Q: The target is the ferredoxin subunit of a toluene monooxygenase system from Hyphomicrobiales: MTASDDLVWEPLDDVADLEVGDRREVSLASGKLVLVMRTEDGLHASCADCPHQDTPLAEGMLDGSVLTCPVHFWQWDVTTGEPLGVAELPLEIFQLRQEGGRWMIGTRP

The starting design is a 79-residue minibinder: SAEQMAELARLLAEEKRLELQLQTVWRRIQALKERLKAEGGGEIEREIEELERREEELARQFMAVYGRRIRLKAKIASQ

Backbone model:
């Protein structure tokens, strides 16, 4: 494990049925809201709101690995959080891993 | 087809152009909002409102082009 010991790991449930191209806002047991996205490469998780304007990213569009905010159309590569095109702020991407057949999400306290 | 791939390229270029126009308008709006805090004034507020209307128009154009591209991409994938 090369991840920081600073991360708080908790279950990420109710994502097994997420199909490629779909995304779902999930409320974690901790109370944090995250956006979970399924791409051809697997599952990815980000903060739930656009860093630009606090818009729920669940209302956005996912095409391949590119997430587009629905208000000003900032875009990110969801595998890395890298801004694309005109976006000026990265999207925070949370670490995911499977433990015993269960998804876990790592967030900062 | 070659024709479909050319159309995808045109749609992507149009999306890029619209994205740049939206960013330009958004930056102008943010600059005006900063001036409004410092100076106040109904003229600044009216200018912001005009730019917000332009922003909404550009957003509608972007969504139309984006939708066409996604539908075309799906059509190509089904062939």
């Amino acid at each position: 494990m090369t991840a920081s010991d600073d991360l708080v790991w908790e279950p990420l449930d109710d994502v097994a049925d997420l199909e490629v191209g779909d995304r779902r806002e999930v409320s974690l047991a901790s109370g944090k809201l995250v956006l979970v996205m399924r791409t051809e490469d697997g599952l990815h998780a980000s903060c739930a709101d656009c860093p630009h304007q606090d818009t729920p990213l669940a209302e956005g569009m996912l095409d391949g690995s590119v997430l587009t905010c629905p208000v000003h159309f900032w875009q990110w590569d969801v595998t890395t959080g890298e801004p694309l095109g005109v976006a000026e702020l990265p999207l925070e991407i949370f670490q995911l891993r499977q433990e015993g057949g269960r998804w876990m999400i790592g967030t900062r306290p | 087809s070659a024709e479909q791939m050319a159309e995808l390229a045109r749609l992507l270029a149009e999306e890029k152009r619209l994205e740049l126009q939206l960013q330009t308008v958004w930056r102008r709006i943010q600059a005006l909002k900063e001036r409004l805090k410092a100076e106040g004034g109904g003229e600044i507020e009216r200018e912001i409102e005009e730019l917000e209307r332009r922003e909404e128009e550009l957003a509608r154009q972007f969504m139309a082009v984006y939708g066409r591209r996604i539908r075309l991409k799906a059509k190509i994938a089904s062939q």

Where do they meet?

A: Binder helix 1 faces the target's His52, His72, Phe73, Trp74, Val86 and Glu88. Helix 2 shares His72 and Phe73, then extends over the target's strand residues Met61 and Asp63. All the structures and binding effects here come from computation, not measurement.

Q: What does Q23T do in the first round?

A: Predicted affinity falls, so the start remains the working design. Gln23, on binder helix 1, hydrogen-bonds to the target's Trp74 and Glu88 and rests against Trp74 and Val86. Threonine is probably too short to reach those partners, though the variant has no reliable modelled pose to confirm this.

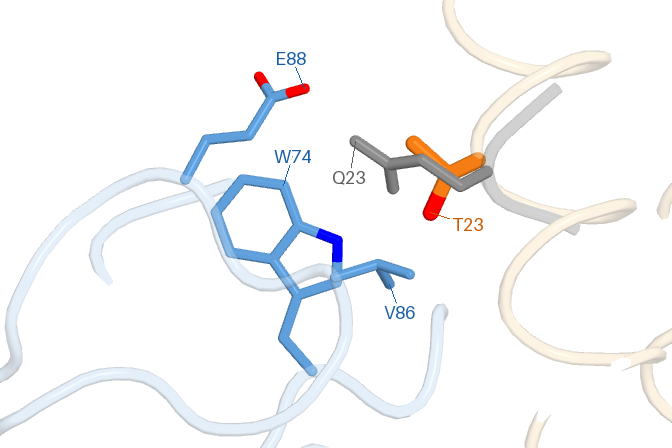
Q23T beside target Trp74, Val86 and Glu88, with the old side chain gray, the new one orange and target residues blue. The close-ups each come from a single predicted structure, whose polar contacts are dashed; only those that persist from model to model count as bonds in the text.

Q: What about E19Q, one turn earlier?

A: It is predicted to boost binding and joins the working design. The binder's Glu19 hydrogen-bonds to the backbone of target Val86. Gln19 still leans on Val86 but bonds instead to the target's Gln75 and Phe73 backbone. An amide can donate hydrogen bonds as well as accept them, which may suit this spot better than a carboxylate.

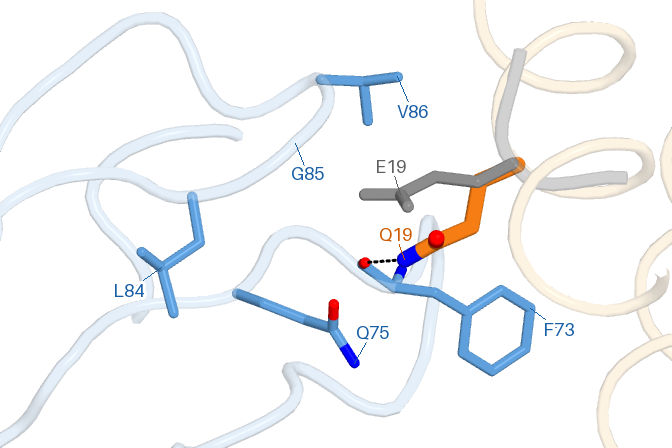
E19Q with target Phe73, Gln75 and Val86.

Q: And M63I, on helix 2?

A: This is predicted to be tolerated, with no real gain, so it is not kept. The binder's Met63 touches target Met61 and Phe73, while the shorter isoleucine reaches only Phe73. The Met61 contact from this position seems dispensable.

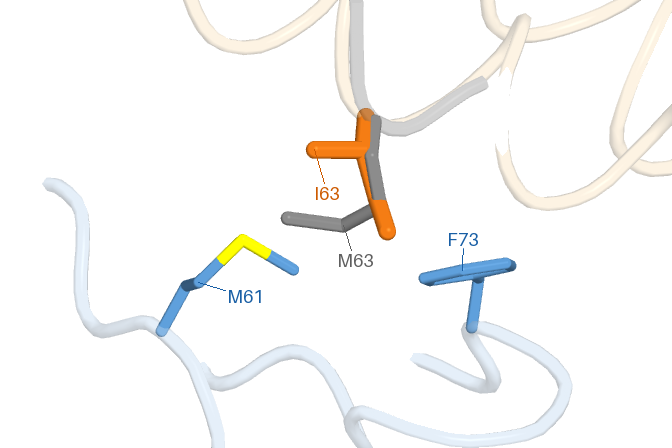
M63I with target Met61 and Phe73.

Q: How does R69V/I70E fare?

A: Predicted affinity falls sharply, and the pair is dropped. In the working design, Arg69 forms a salt bridge with target Asp63, and Ile70 lies against that same residue. The variant cannot be placed with confidence, but removing a positive charge and adding a negative one beside an aspartate plausibly turns attraction into repulsion.

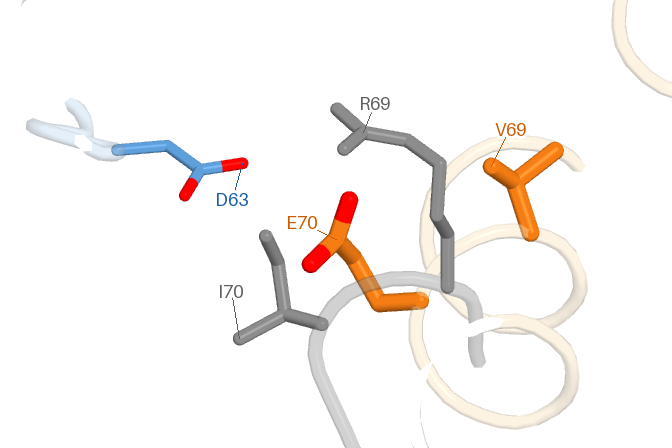
R69V/I70E with target Asp63.

Q: What happens with F62V/M63F?

A: The pair is expected to hurt and is set aside. Binder position 62 still touches target Phe73 as valine, but Phe63 keeps only methionine's contact with target Met61. The binder's Leu22 and Ala59 also lose Phe73, while Gln19 gains it and Leu22 meets target His72. Moving the aromatic ring along the helix apparently unsettles the packing, though neither edit can be blamed alone.

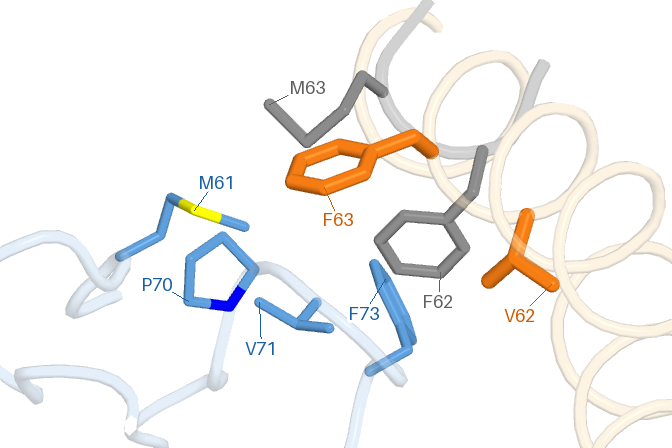
F62V/M63F with target Met61, Pro70, Val71 and Phe73.

Q: And Q19R/F62L, with an edit on each helix?

A: Together they are predicted to be severely damaging, so neither stays. They replace the amide that bonds to the target's Gln75 and Phe73 backbone, and the ring that sits against Phe73. Arginine may be too long and leucine too small, but no trustworthy pose emerges to tell.

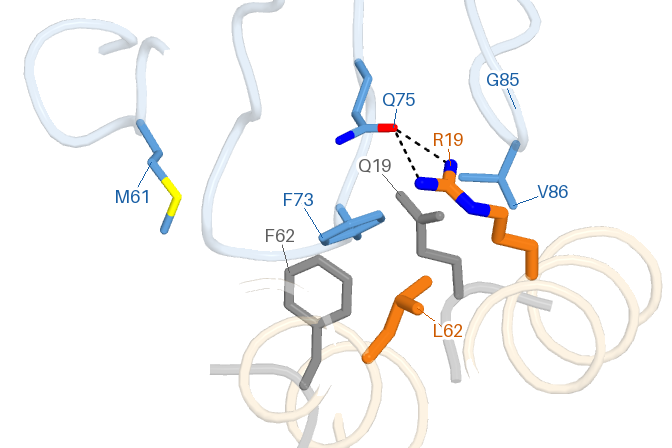
Q19R/F62L with target Met61, Phe73, Gln75 and Val86.

Q: What comes of Q23M/M63E?

A: It is predicted to diminish binding greatly, and the working design stands. The binder's Met23 lies against target His52 and Trp74, without glutamine's hydrogen bonds to Trp74 and Glu88. Its Glu63 loses target Met61 and puts a charge against Phe73. Both the missing bonds and a carboxylate on a nonpolar surface could contribute.

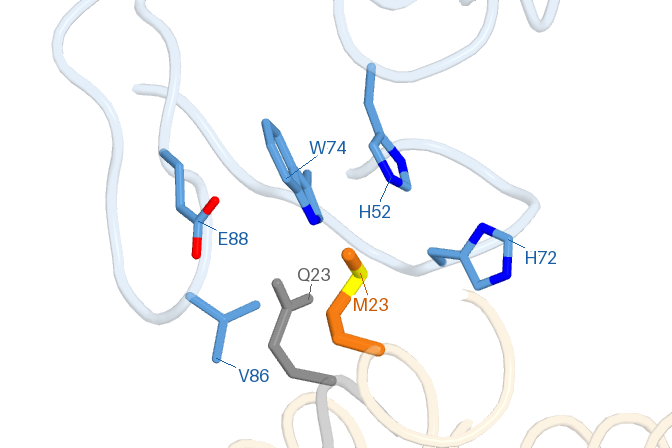
Q23M with target His52, Trp74, Val86 and Glu88.

Q: Does A59K change anything?

A: Predicted affinity holds about level, and alanine stays. Either side chain touches target Phe73 from helix 2. Lysine's hydrocarbon stem can presumably stand in for alanine's methyl group while its charge stays in water.

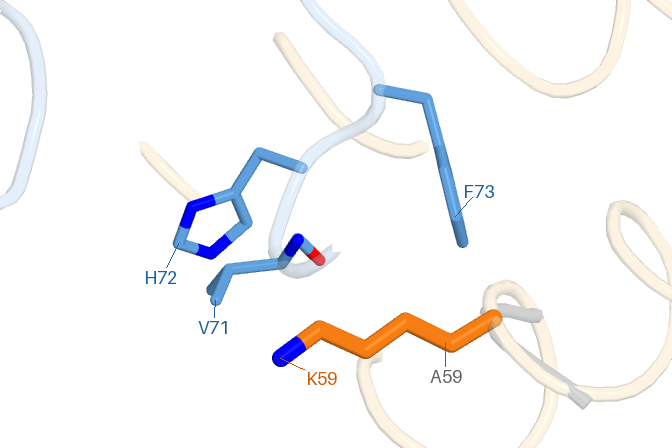
A59K with target Val71, His72 and Phe73.

Q: What about A59L/Y66F?

A: This round is expected to hurt badly, and both edits are discarded. The binder's Ala59 meets target Phe73 and its Tyr66 meets Met61, but where their replacements sit is uncertain. Branched leucine might crowd a space that flexible lysine tolerates, or tyrosine's hydroxyl might matter. The contacts don't settle it.

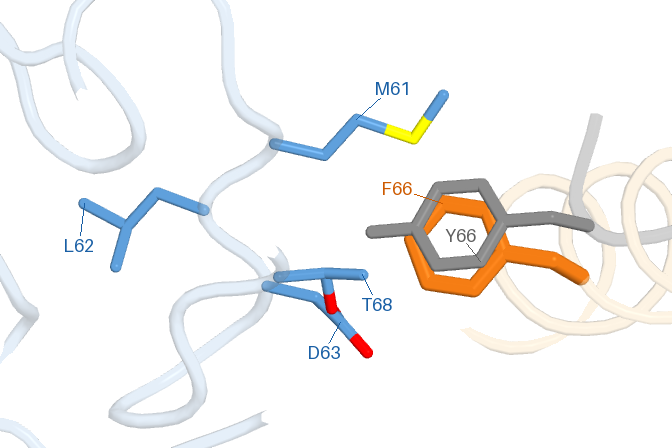
Y66F with target Met61, Leu62, Asp63 and Thr68.

Q: Back on helix 1, how does Q19W/L22W do?

A: Predicted affinity falls steeply, leaving the working design as it is. Tryptophans replace the binder's hydrogen-bonding Gln19 and its Leu22, which touches target Phe73. Such large rings may not fit at this part of the interface, although there is no dependable pose to check.

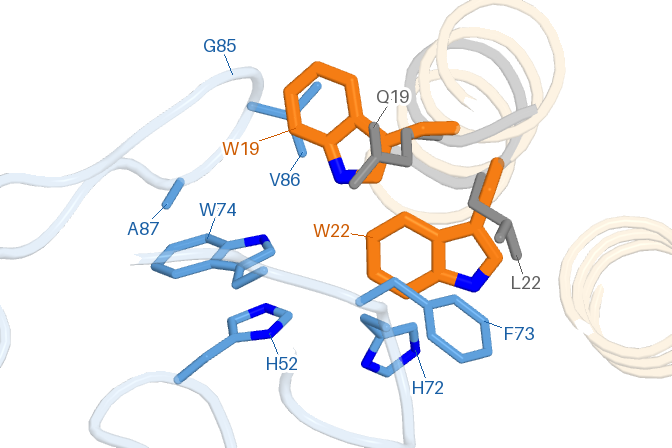
Q19W/L22W laid onto the earlier design's pose, with target His72, Phe73, Trp74 and Val86.

Q: And F62I by itself?

A: It is predicted to be damaging, so the binder keeps Phe62. Isoleucine still touches target Phe73, but the effects spread to helix 1. There Gln19 trades its hydrogen bonds for simple contact with Phe73, and Leu22 shifts from Phe73 to target His72. Every replacement at position 62, alone or paired, accompanies weaker predicted binding, suggesting that the ring helps seat both helices.

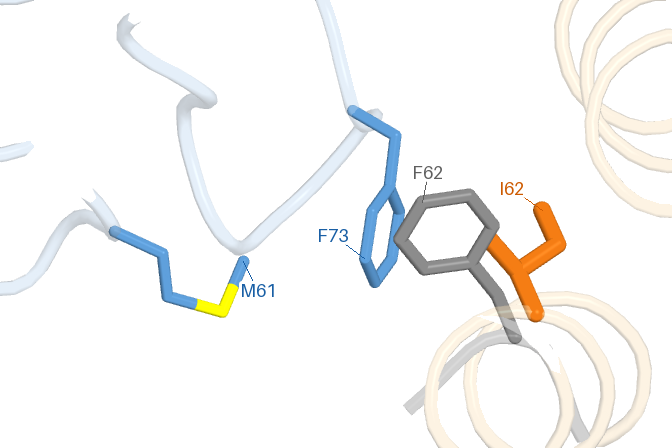
F62I with target Met61 and Phe73.

Q: What does L20Y do?

A: Tyrosine is predicted to be tolerated, without enough difference to be adopted. Like leucine, it rests on target Val86 from helix 1. The binder's Trp26 also picks up a hydrogen bond to target His52, with no evident net benefit.

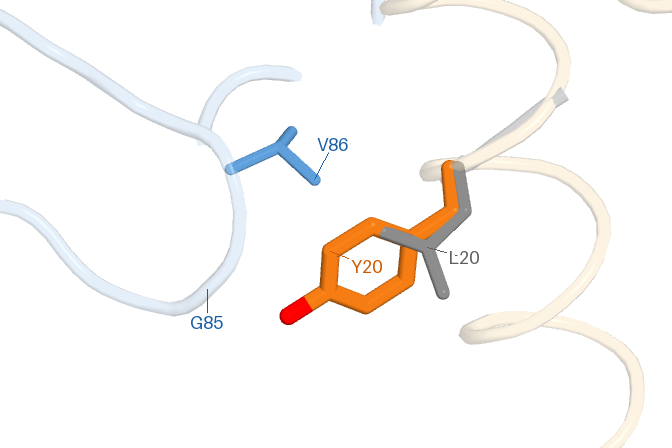
L20Y with target Gly85 and Val86.

Q: How about K73G, late in helix 2?

A: The edit is predicted to diminish binding and is not retained. The binder's Lys73 makes a salt bridge with target Asp63, whereas glycine has no lasting contact. The lost charge pair is the likely cost, and glycine may also loosen the helix.

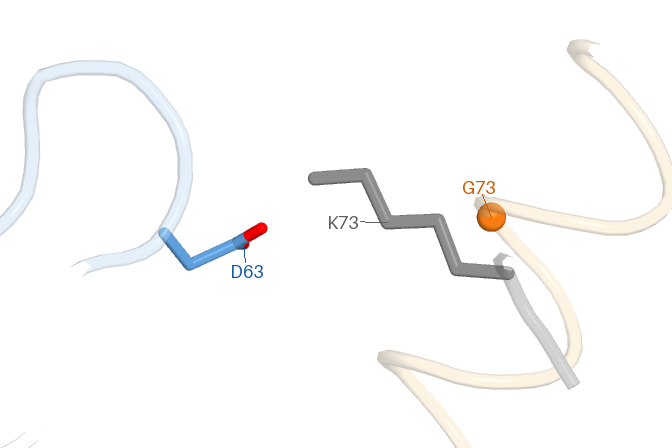
K73G with target Asp63.

Q: What happens with W26D?

A: Predicted affinity rises sharply, and the edit joins E19Q in the working design. Trp26, on binder helix 1, lies against target His52 and His72. Asp26 stays against His72 and hydrogen-bonds to His52, Gln53 and His72. These polar loop residues can all donate hydrogen bonds, so a compact acceptor seems to suit them much better than a broad ring.

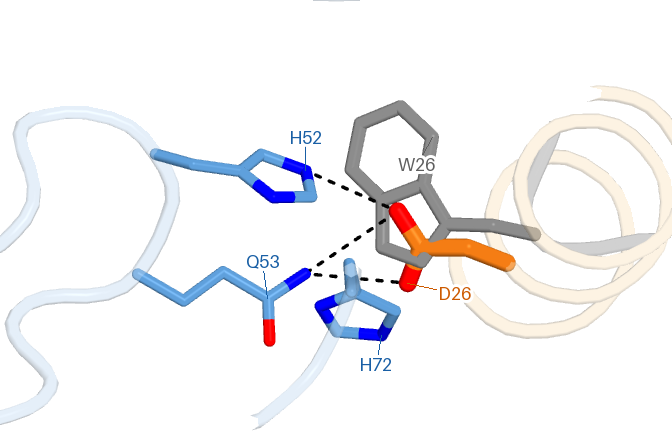
W26D with target His52, Gln53 and His72.

Q: And K16L/L22I, on the same helix?

A: The pair is predicted to be advantageous, and both are carried forward. The binder's Lys16 has no persistent target contact, and Leu16 only grazes target Val86. Ile22 keeps leucine's contact with target Phe73 and adds His72. A snugger fit there could explain the gain, but the edits' effects cannot be separated.

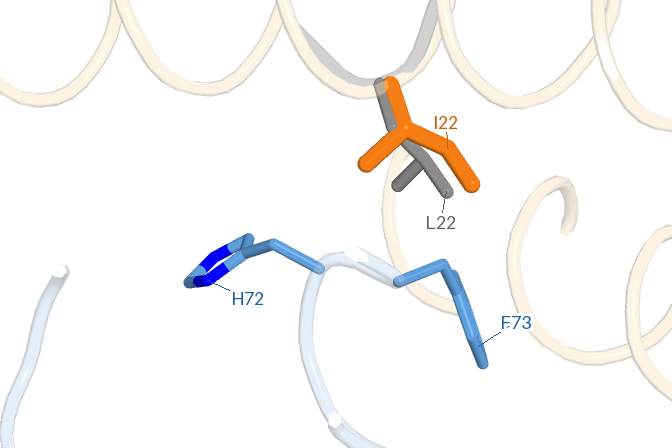
L22I with target His72 and Phe73.

Q: What does E55H/A59N give on helix 2?

A: Predicted affinity is essentially unchanged, so the pair is left out. The binder's Glu55 hydrogen-bonds to target His72, while His55 rests against Val71 and His72 and bonds to the Val71 backbone. Its Asn59 bonds to that backbone too, keeping alanine's contact with target Phe73. The new bonds may merely offset the lost one and the cost of shedding water.

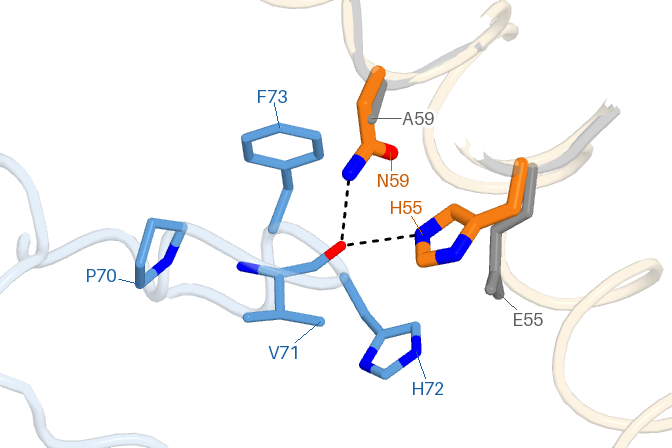
E55H/A59N with target Val71, His72 and Phe73.

Q: Which design comes out best overall?

A: The one carrying K16L/E19Q/L22I/W26D, predicted to bind far better than the start, with a confidently modelled interface: SAEQMAELARLLAEELRLQLQIQTVDRRIQALKERLKAEGGGEIEREIEELERREEELARQFMAVYGRRIRLKAKIASQ

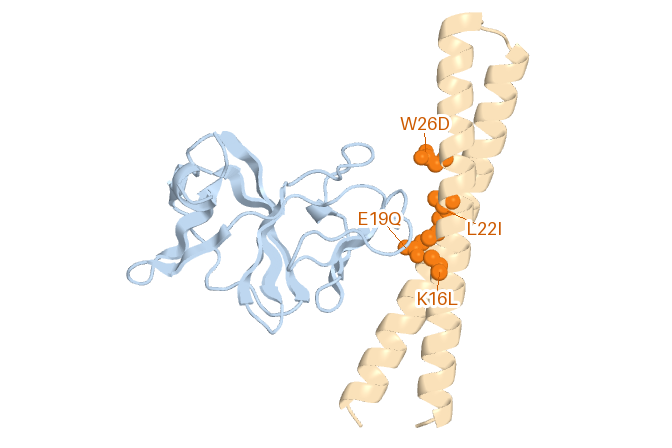
The whole final complex, with the target pale blue, the binder pale orange and side chains that differ from the start as orange spheres.

Q: So what does this target want from a binder?

A: The predictions favor a nonpolar center with well-matched polar edges. In the center, the binder's Ile22, Ala59, Phe62 and Met63 surround target Phe73, with an aromatic ring preferred at 62, while Tyr66 covers target Met61.

On helix 1, they favor aspartate at 26 for the target's His52, Gln53 and His72, and glutamine at 19 for its Gln75 and Phe73 backbone. Glutamine also suits 23, where it ends up bonding to target Glu88 and the Val86 backbone, alongside binder Arg27's salt bridge to Glu88. On helix 2, they favor positive charge facing target Asp63, supplied by Lys73 and Arg69, with nonpolar Ile70 nearby.

Binder positions 20, 55, 59 and 63 accept some substitutions without predicted gain. The predictions argue against threonine at 23, an aliphatic residue at 62 and glycine at 73. Less certainly, since these edits come in pairs, they also disfavor bulky residues at 19 and 22, methionine at 23, acids at 63 or 70, and A59L combined with Y66F.